Scientist: This site on chloroplast oxygen-evolving enhancer protein 2 from Chlamydomonas reinhardtii mixes greasy side chains, charges and exposed backbone. How does a nanobody cover the nonpolar parts while giving the polar groups partners to replace water?

Target: AYGDSANVFGKVTNKSGFVPYAGDGFALLLPAKWNPSKENDFPGVILRYEDNFDAVNNLVVIAQDTDKKAIADFGSQDKFLESVSYLLGKQAYSGETQSEGGFAPNRVSAASLLDVSTTTDKKGKTYYKYELLVRSADGDEGGRHQLIGATVGSDNKLYIIKIQIGDKRWFKGAKKEAMGAFDSFTVV

Starting nanobody: EVQLVESGGGLVQPGGSLRLSCAASGFFFGYDWMYWVRQAPGKGLEWVSEISPDGGETKYPQSVRGRFTISRDNAKNTLYLQMNSLRPEDTAVYYCAKASLAALLSPGGLELLVRGQGTLVTVSS

The two are predicted to dock like this:
Amino acid sequence: AYGDSANVFGKVTNKSGFVPYAGDGFALLLPAKWNPSKENDFPGVILRYEDNFDAVNNLVVIAQDTDKKAIADFGSQDKFLESVSYLLGKQAYSGETQSEGGFAPNRVSAASLLDVSTTTDKKGKTYYKYELLVRSADGDEGGRHQLIGATVGSDNKLYIIKIQIGDKRWFKGAKKEAMGAFDSFTVV
Amino acid sequence: EVQLVESGGGLVQPGGSLRLSCAASGFFFGYDWMYWVRQAPGKGLEWVSEISPDGGETKYPQSVRGRFTISRDNAKNTLYLQMNSLRPEDTAVYYCAKASLAALLSPGGLELLVRGQGTLVTVSS
Repeated sequence: AYGDSANVFGKVTNKSGFVPYAGDGFALLLPAKWNPSKENDFPGVILRYEDNFDAVNNLVVIAQDTDKKAIADFGSQDKFLESVSYLLGKQAYSGETQSEGGFAPNRVSAASLLDVSTTTDKKGKTYYKYELLVRSADGDEGGRHQLIGATVGSDNKLYIIKIQIGDKRWFKGAKKEAMGAFDSFTVV
Repeated sequence: EVQLVESGGGLVQPGGSLRLSCAASGFFFGYDWMYWVRQAPGKGLEWVSEISPDGGETKYPQSVRGRFTISRDNAKNTLYLQMNSLRPEDTAVYYCAKASLAALLSPGGLELLVRGQGTLVTVSS
């Protein structure tokens, strides 16, 4: 495709803006300008990338063992999201919150569910997909756009991709980067 | 679906000890913050303790600090509350709890937590 070029000066350019990544049991397109990172935001993180602008903008892939064979075996999309609500932030009942996506400590998270869908890939594997806006409940910190996708691999693991983009970059090109990675996420 | 089942409550004299347990299922227990809350007769819910997913961070209100210890065993999907030096004012139904999606979509008080049916602790002579 057009993203391939031979550069007479030895440079390689990625005209699509993405670089293919093949992991153990999954694959996606990563935004070319994002860099690997080592933070473990959640248990089970097997891949983490963040953009050069701000570490708030990041992508994680999480793998967890499961006895389920398909995403629908967790129940409806709403029931599944409830079971992984830890991805969306801690509720503060002591007046303290953990920072999530760059929010200050002790700030309460609030979420708005913007979209819920189910997709099926060419091999018949079904994914639950969510778009949310997460923000501090008092409104002092800007929003974090969250893309969450989940399915069960043939290796009996629940795979979750979570991409977070803050407002500063969402409207300045990172939406396309996030959507490209999100839409390309496939699990064997 | 999320299920939390508390046990270990009973009648104990002031100064005594009890250990509460909570069996958890239907969610990824080792990935979630967990809480104990209690409700004394005729009163609202009171936060008693919280613990991080890996067990490394715990918090307590002043009313129980130094007397109560929250812990978890992620291999057994079980939450614990060790209660020492019990006082009559500790008499309450104790609930194991986690945050719910509803609480995230509409932030509120302790009433929005997913709780079990509770276990009664009575401290009296």

Colleague: Every structure and binding outcome here is a computational prediction, not a measurement. Numbering runs sequentially along each chain, not by an antibody scheme, and each variant builds on the running best.

Scientist: If W33D is made in CDR1, does binding suffer?

Colleague: Yes, it is predicted to. The binder's Trp33 lies against the target's Lys90, and aspartate replaces that packing with a salt bridge. But CDR3 loses a salt bridge and a hydrogen bond to target Glu82, which may outweigh the new pairing.

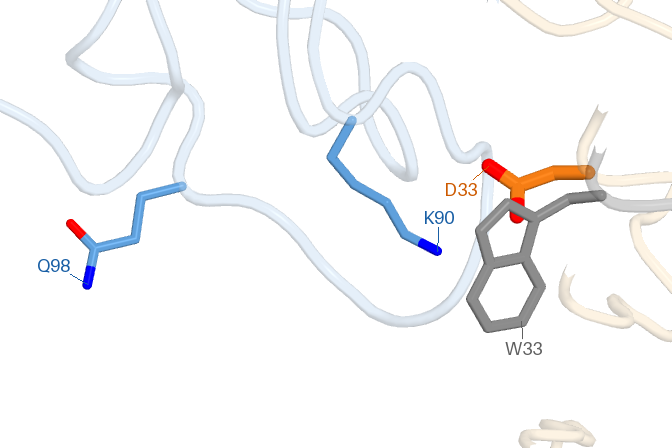
W33D near target Lys90 and Gln98, with the old side chain gray, the new one orange and target residues blue. In every panel, a dashed line is a polar contact in that particular model; the description keeps to bonds found in a majority of the models.

Scientist: Is the A103T variant, in CDR3, worth pursuing?

Colleague: Not for binding, which is predicted to stay about level. The alanine only grazes target Gln91, whereas threonine touches target Ala111 and hydrogen-bonds to its backbone. Losses elsewhere, including binder Glu50's salt bridge to target Lys90, may cancel the gain.

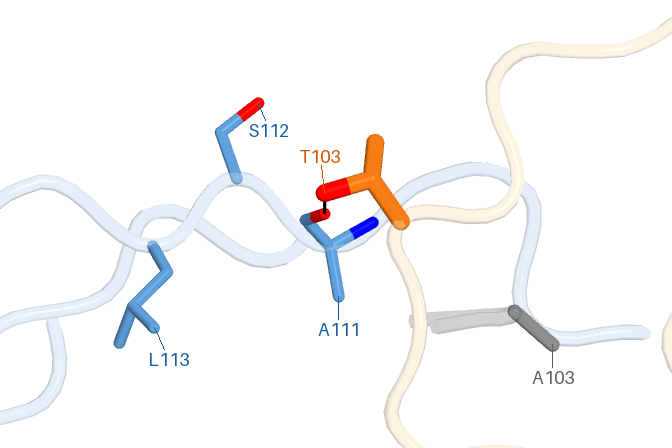
A103T near target Ala111, Ser112 and Leu113, with the old binder laid onto the new pose.

Scientist: Would D32M, in CDR1, bind less well than the running best?

Colleague: Yes, less well by prediction. Binder Asp32 only brushes Ser85 and Tyr86 on a target helix. The methionine variant has no reliable placement, so contacts cannot explain the drop.

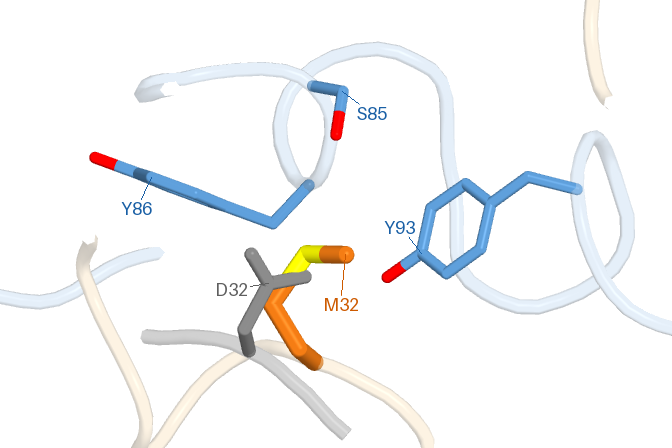
D32M near target Ser85, Tyr86 and Tyr93.

Scientist: And with D32L, does binding suffer?

Colleague: Yes, predicted binding falls sharply, again without a trustworthy pose. Both replacements are nonpolar, which suggests that the aspartate's charge or polarity matters despite its light contact.

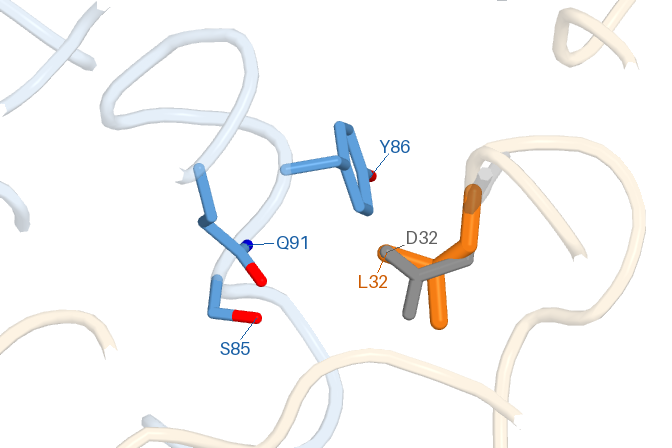
D32L near target Ser85, Tyr86 and Gln91.

Scientist: Is G108D, in CDR3, worth pursuing?

Colleague: No, it is expected to bind worse. Binder Gly108 has no lasting target contact, and the variant cannot be placed with confidence. Glycine may allow a loop shape that aspartate resists.

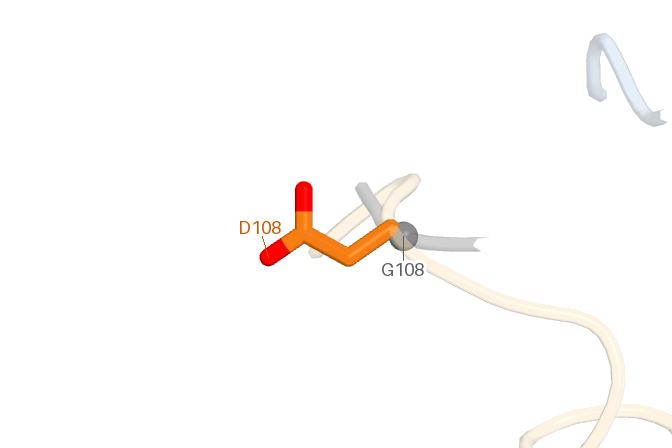
G108D, with no target residue close enough to draw.

Scientist: Would P107I, next door, bind less well?

Colleague: No, about as well in the model. Proline rests on target Ala110, while isoleucine meets target Gly102 and Phe103. The CDR3 backbone gains hydrogen bonds to target Arg107, but binder Lys98 loses its salt bridge to target Glu82, apparently an even trade.

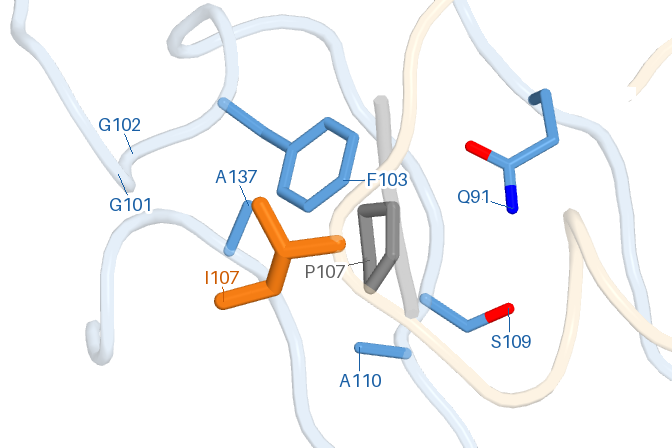
P107I near target Gly102, Phe103 and Ala110.

Scientist: If F28Y is made in CDR1, does binding suffer?

Colleague: Yes, it is predicted to weaken. Binder Phe28 sits in a largely nonpolar pocket formed by target Phe74, Val84 and Leu158, along with Gln64 and Ser83. The tyrosine variant has no dependable pose, but a plausible reason is that its added hydroxyl finds neither room nor a partner there. The starting design remains the running best.

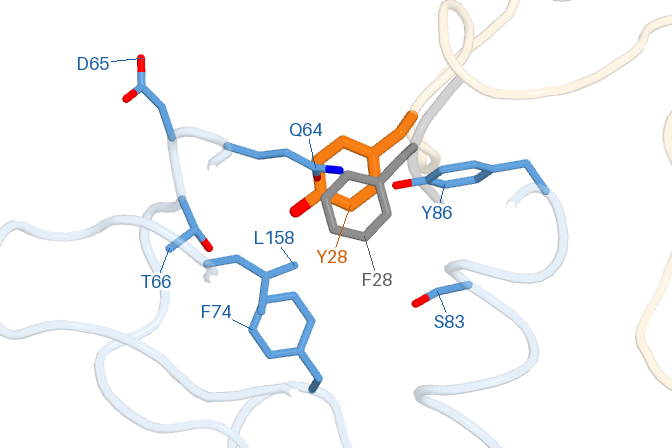
F28Y near target Gln64, Phe74, Ser83 and Leu158.

Scientist: Is a variant with both A99S and P107G, in CDR3, worth pursuing?

Colleague: Yes, predicted binding improves, and both are carried forward. Binder Ala99 leans on target Gln91, whereas serine's hydroxyl hydrogen-bonds to target Ser85. Glycine gives up the proline's contact with target Ala110. The new bond or a freer loop could help, but neither substitution is tested alone.

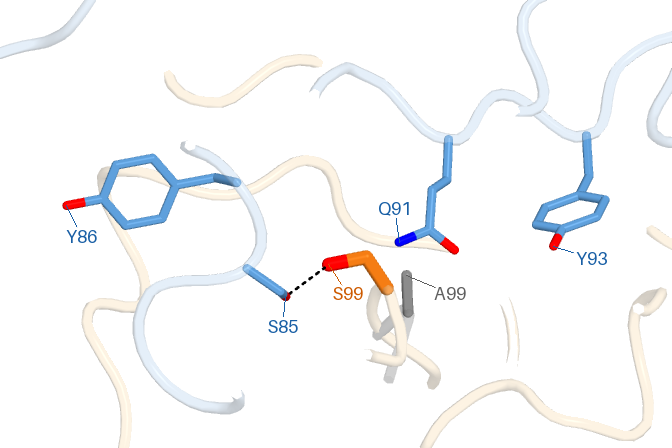
A99S near target Ser85, Tyr86, Gln91 and Tyr93.

Scientist: Would S99N bind less well than that new running best?

Colleague: No, it is expected to bind about as well. Asparagine exchanges the serine's bond to target Ser85 for hydrogen bonds to the backbone of target Gly89 and Gln91. Elsewhere, binder Phe28 loses part of its pocket while CDR2 gains salt bridges. Either small polar side chain seems able to find a partner here, and serine stays.

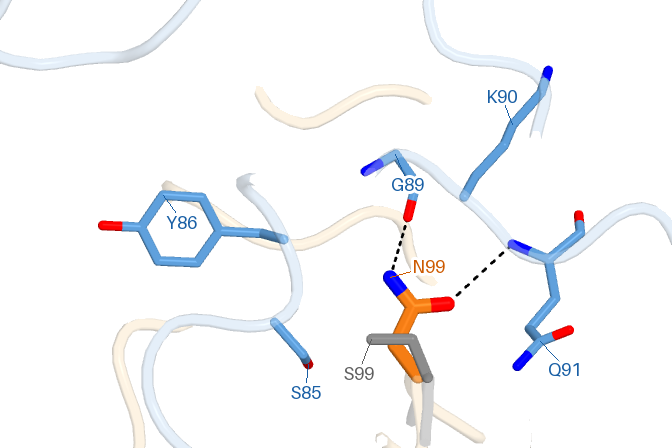
S99N near target Ser85, Gly89 and Gln91.

Scientist: If D32E in CDR1 is combined with L110I in CDR3, does binding suffer?

Colleague: No, it holds steady in the prediction. The longer glutamate hydrogen-bonds to target Ser85 and lies against Tyr86, while isoleucine keeps the leucine's contact with target Tyr93. Each preserves the character of the residue it replaces, which fits the idea that binder position 32 prefers an acidic or polar side chain. Neither is kept.

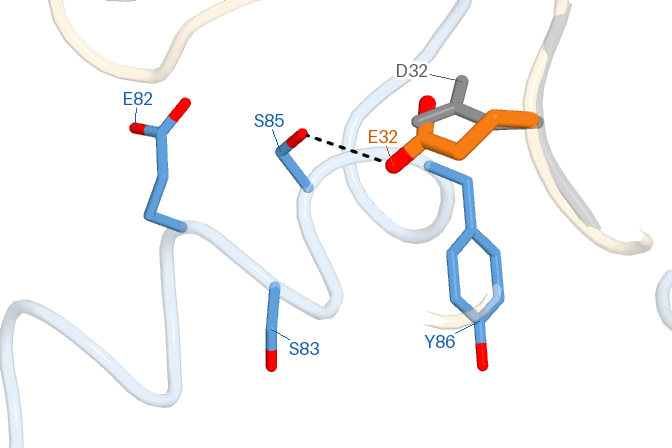
D32E near target Ser85 and Tyr86.

Scientist: Is L113I, toward the end of CDR3, worth pursuing?

Colleague: Yes, it is predicted to bind better and becomes the running best. Leucine and isoleucine both press on target Tyr93, so that contact alone does not explain the gain. Elsewhere, binder Phe28 picks up target Ser83, and binder Leu104 picks up target Ala110. Branching closer to the backbone may seat the loop more favorably.

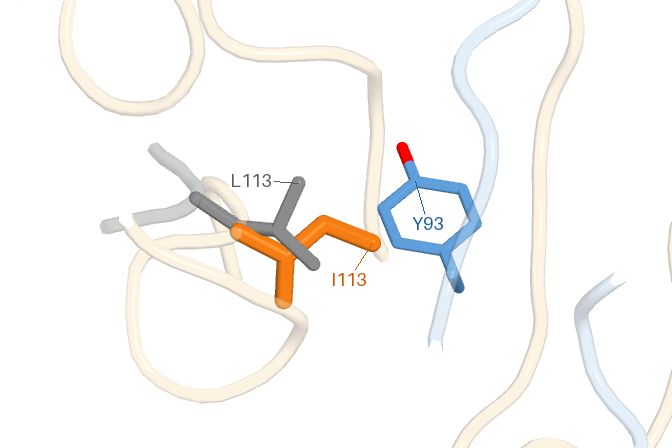
L113I beside target Tyr93.

Scientist: Would F28V in CDR1 with K59Q in CDR2 bind less well?

Colleague: Yes, far less well in the model. Valine loses the phenylalanine's hold on the pocket around target Phe74 and Val84. Glutamine removes a positive charge that sits close to target Arg107, but makes only glancing contacts itself. The binder shifts, and its Glu50 loses the salt bridge to target Lys90. The vacated pocket is a likely cause, though the two effects cannot be separated.

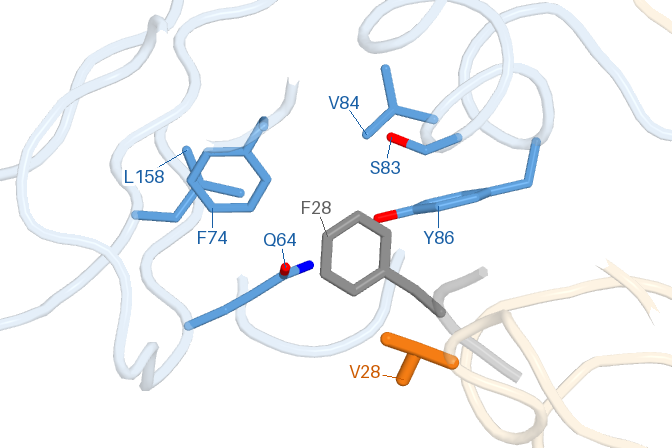
F28V near target Gln64, Phe74, Ser83 and Val84.

Scientist: If L110P is made in CDR3, does binding suffer?

Colleague: Yes, computed binding weakens. Proline leaves target Tyr93 for Gly101, Gly102 and Phe103, and as the pose moves, binder Phe28 loses target Phe74. Proline restricts the backbone and has less reach than leucine or isoleucine, so it may disturb how the loop fits around the tyrosine.

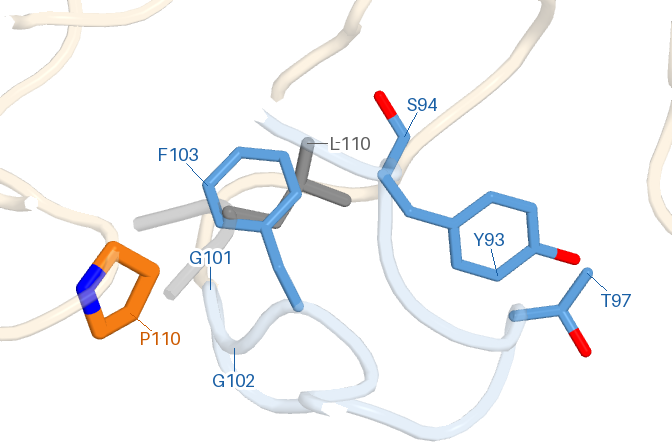
L110P near target Tyr93, Gly101, Gly102 and Phe103.

Scientist: Is the CDR3 pair L105W and L110Y worth pursuing?

Colleague: No, it is predicted to bind worse. Tryptophan extends the leucine's contacts from target Ala111 and Ser112 to Leu81, Leu113 and Leu132. Tyrosine keeps target Tyr93 and adds packing and hydrogen bonds along the target loop from Gly101 to Phe103. Yet binder Phe28 loses target Phe74, and binder Tyr35 loses target Tyr93. The added bulk may buy local contact at the expense of the overall fit.

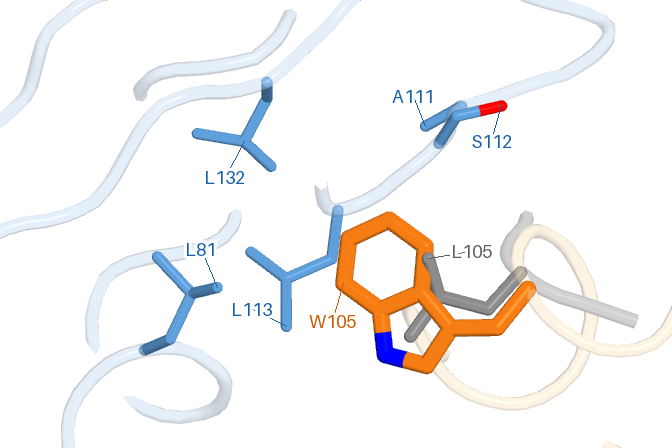
L105W near target Leu81, Ala111, Ser112, Leu113 and Leu132.

Scientist: Would E50Y, in CDR2, bind less well than the running best?

Colleague: Yes, much less well by prediction. Binder Glu50 forms salt bridges with target Lys90 and Arg107. Tyrosine instead lies against target Ala92, Tyr93, Ser94 and Ala104, and the binder changes position. A neutral ring probably cannot stand in for a carboxylate between two positive charges.

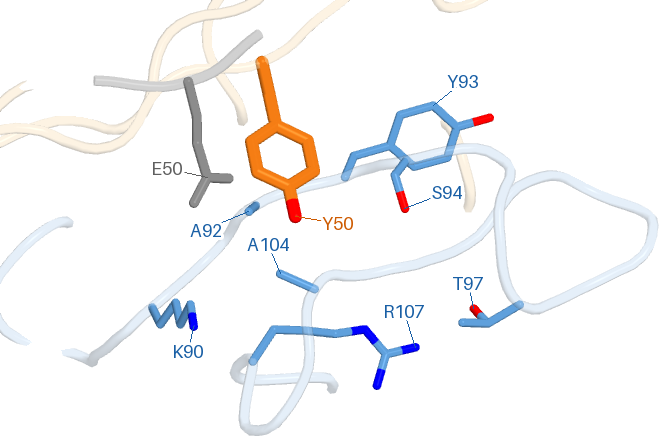
E50Y near target Lys90, Ala92, Tyr93, Ser94 and Arg107.

Scientist: With L101D in CDR3, does binding suffer?

Colleague: Yes, the predicted loss is large. Binder Leu101 covers Leu81 and Glu82 on the target helix, and its backbone hydrogen-bonds to that glutamate. The aspartate variant cannot be placed reliably. It presumably gives up nonpolar cover for target Leu81 while bringing a repelling charge near Glu82.

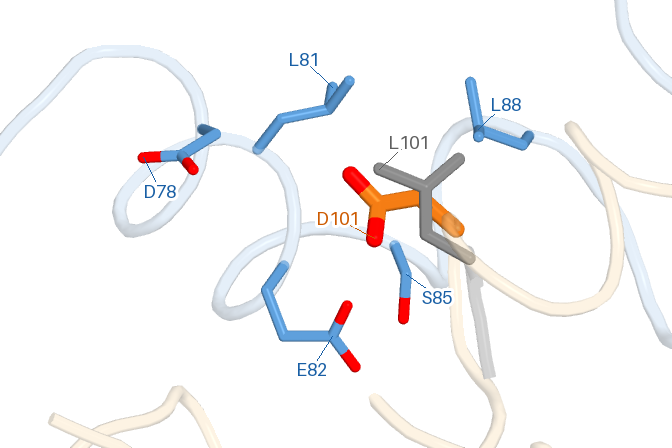
L101D near target Asp78, Leu81 and Glu82.

Scientist: Is A103I, in the same loop, worth pursuing?

Colleague: Yes, it is expected to bind better, and it is carried forward. The alanine has no consistent contact at this stage, while isoleucine reaches target Tyr93, joining binder Leu110 and Ile113. Binder Lys98 also gains a salt bridge to target Glu82, although binder Ser99 loses its side-chain bond to target Ser85. Since threonine changes little in the starting design, the benefit may come from a larger, nonpolar side chain covering the ring.

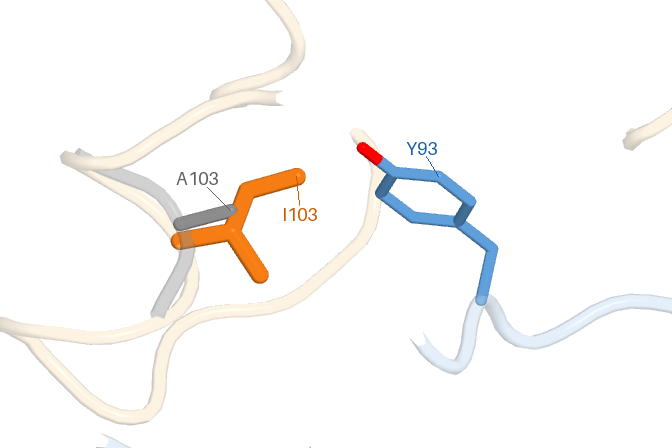
A103I beside target Tyr93.

Scientist: Would L104M with V114Y, both in CDR3, bind less well?

Colleague: Yes, modelled binding drops steeply. Binder Leu104 fits against target Gln91 and the stretch from Val108 to Ala111. Methionine keeps the backbone hydrogen bond with target Ala111 and touches Leu88, but loses the packing along the strand from Ser109 to Ala111. Tyrosine scarcely meets target Glu82, where the valine rests. Either substitution could be responsible.

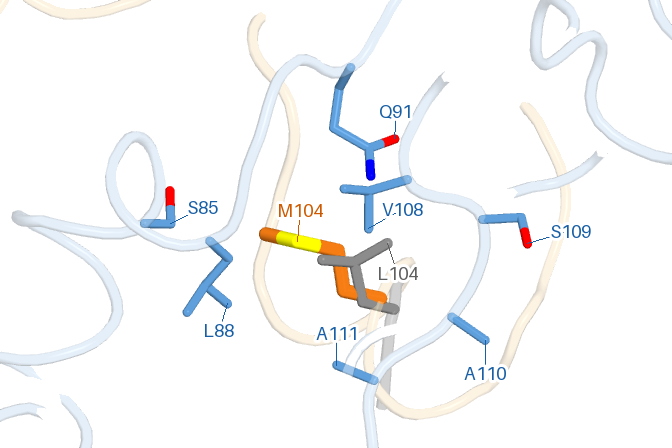
L104M near target Leu88, Gln91, Val108 and Ala111.

Scientist: If Y31M is made in CDR1, does binding suffer?

Colleague: Yes, it is predicted to. Methionine touches the same target residues as tyrosine, namely Pro43, Gln64 and Tyr86, but loses the hydrogen bond to Gln64. Binder Glu50 also loses its salt bridge to target Arg107. The rigid ring and its hydroxyl may help hold the binder in place.

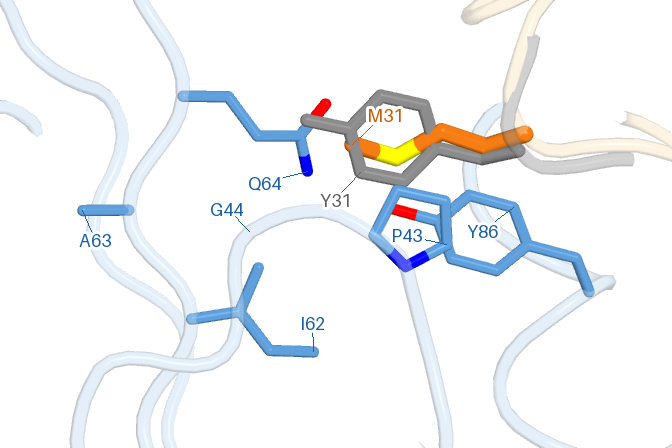
Y31M near target Pro43, Gln64 and Tyr86.

Scientist: Which design comes out best overall?

Colleague: The one carrying A99S, A103I, P107G and L113I, all in CDR3. It is predicted to bind far better than the start, with moderate confidence in the modelled interface.

Final nanobody: EVQLVESGGGLVQPGGSLRLSCAASGFFFGYDWMYWVRQAPGKGLEWVSEISPDGGETKYPQSVRGRFTISRDNAKNTLYLQMNSLRPEDTAVYYCAKSSLAILLSGGGLELIVRGQGTLVTVSS

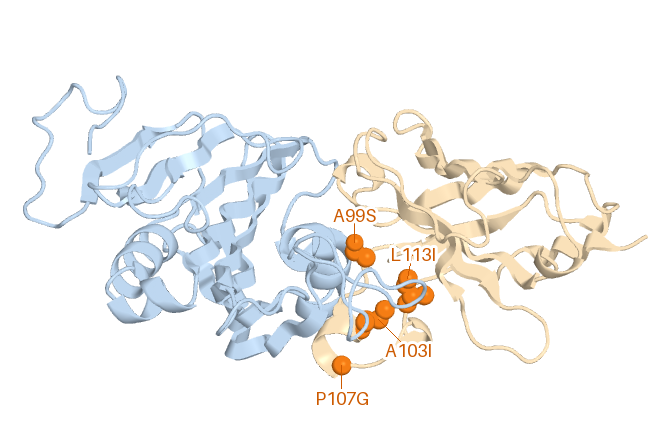
The final complex, with the target pale blue, the binder pale orange and the side chains that differ from the start as orange spheres.

Scientist: So what does this target want from a binder?

Colleague: The predictions favor nonpolar side chains sized to their sites. Binder Phe28 fills the pocket at target Phe74, Val84 and Leu158. Binder Ile103, Leu110 and Ile113 gather with Tyr35 around target Tyr93. Binder Leu101 covers target Leu81, while binder Leu104 lies along the target strand and pairs with the backbone of its Ala111.

They also favor partners for the polar groups. Binder Glu50 supplies a negative charge for target Lys90 and Arg107, and binder Lys98 a positive one for target Glu82. Binder Tyr31 combines packing with a hydrogen bond to target Gln64. A small polar residue suits binder position 99, and an acidic one suits position 32.

On the binder, the predictions argue against nonpolar residues at 32, aspartate at 33, 101 or 108, tyrosine at 28 or 50, methionine at 31 and proline at 110. They also disfavor paired large aromatics at 105 and 110, which touch more of the target locally but leave contacts broken elsewhere.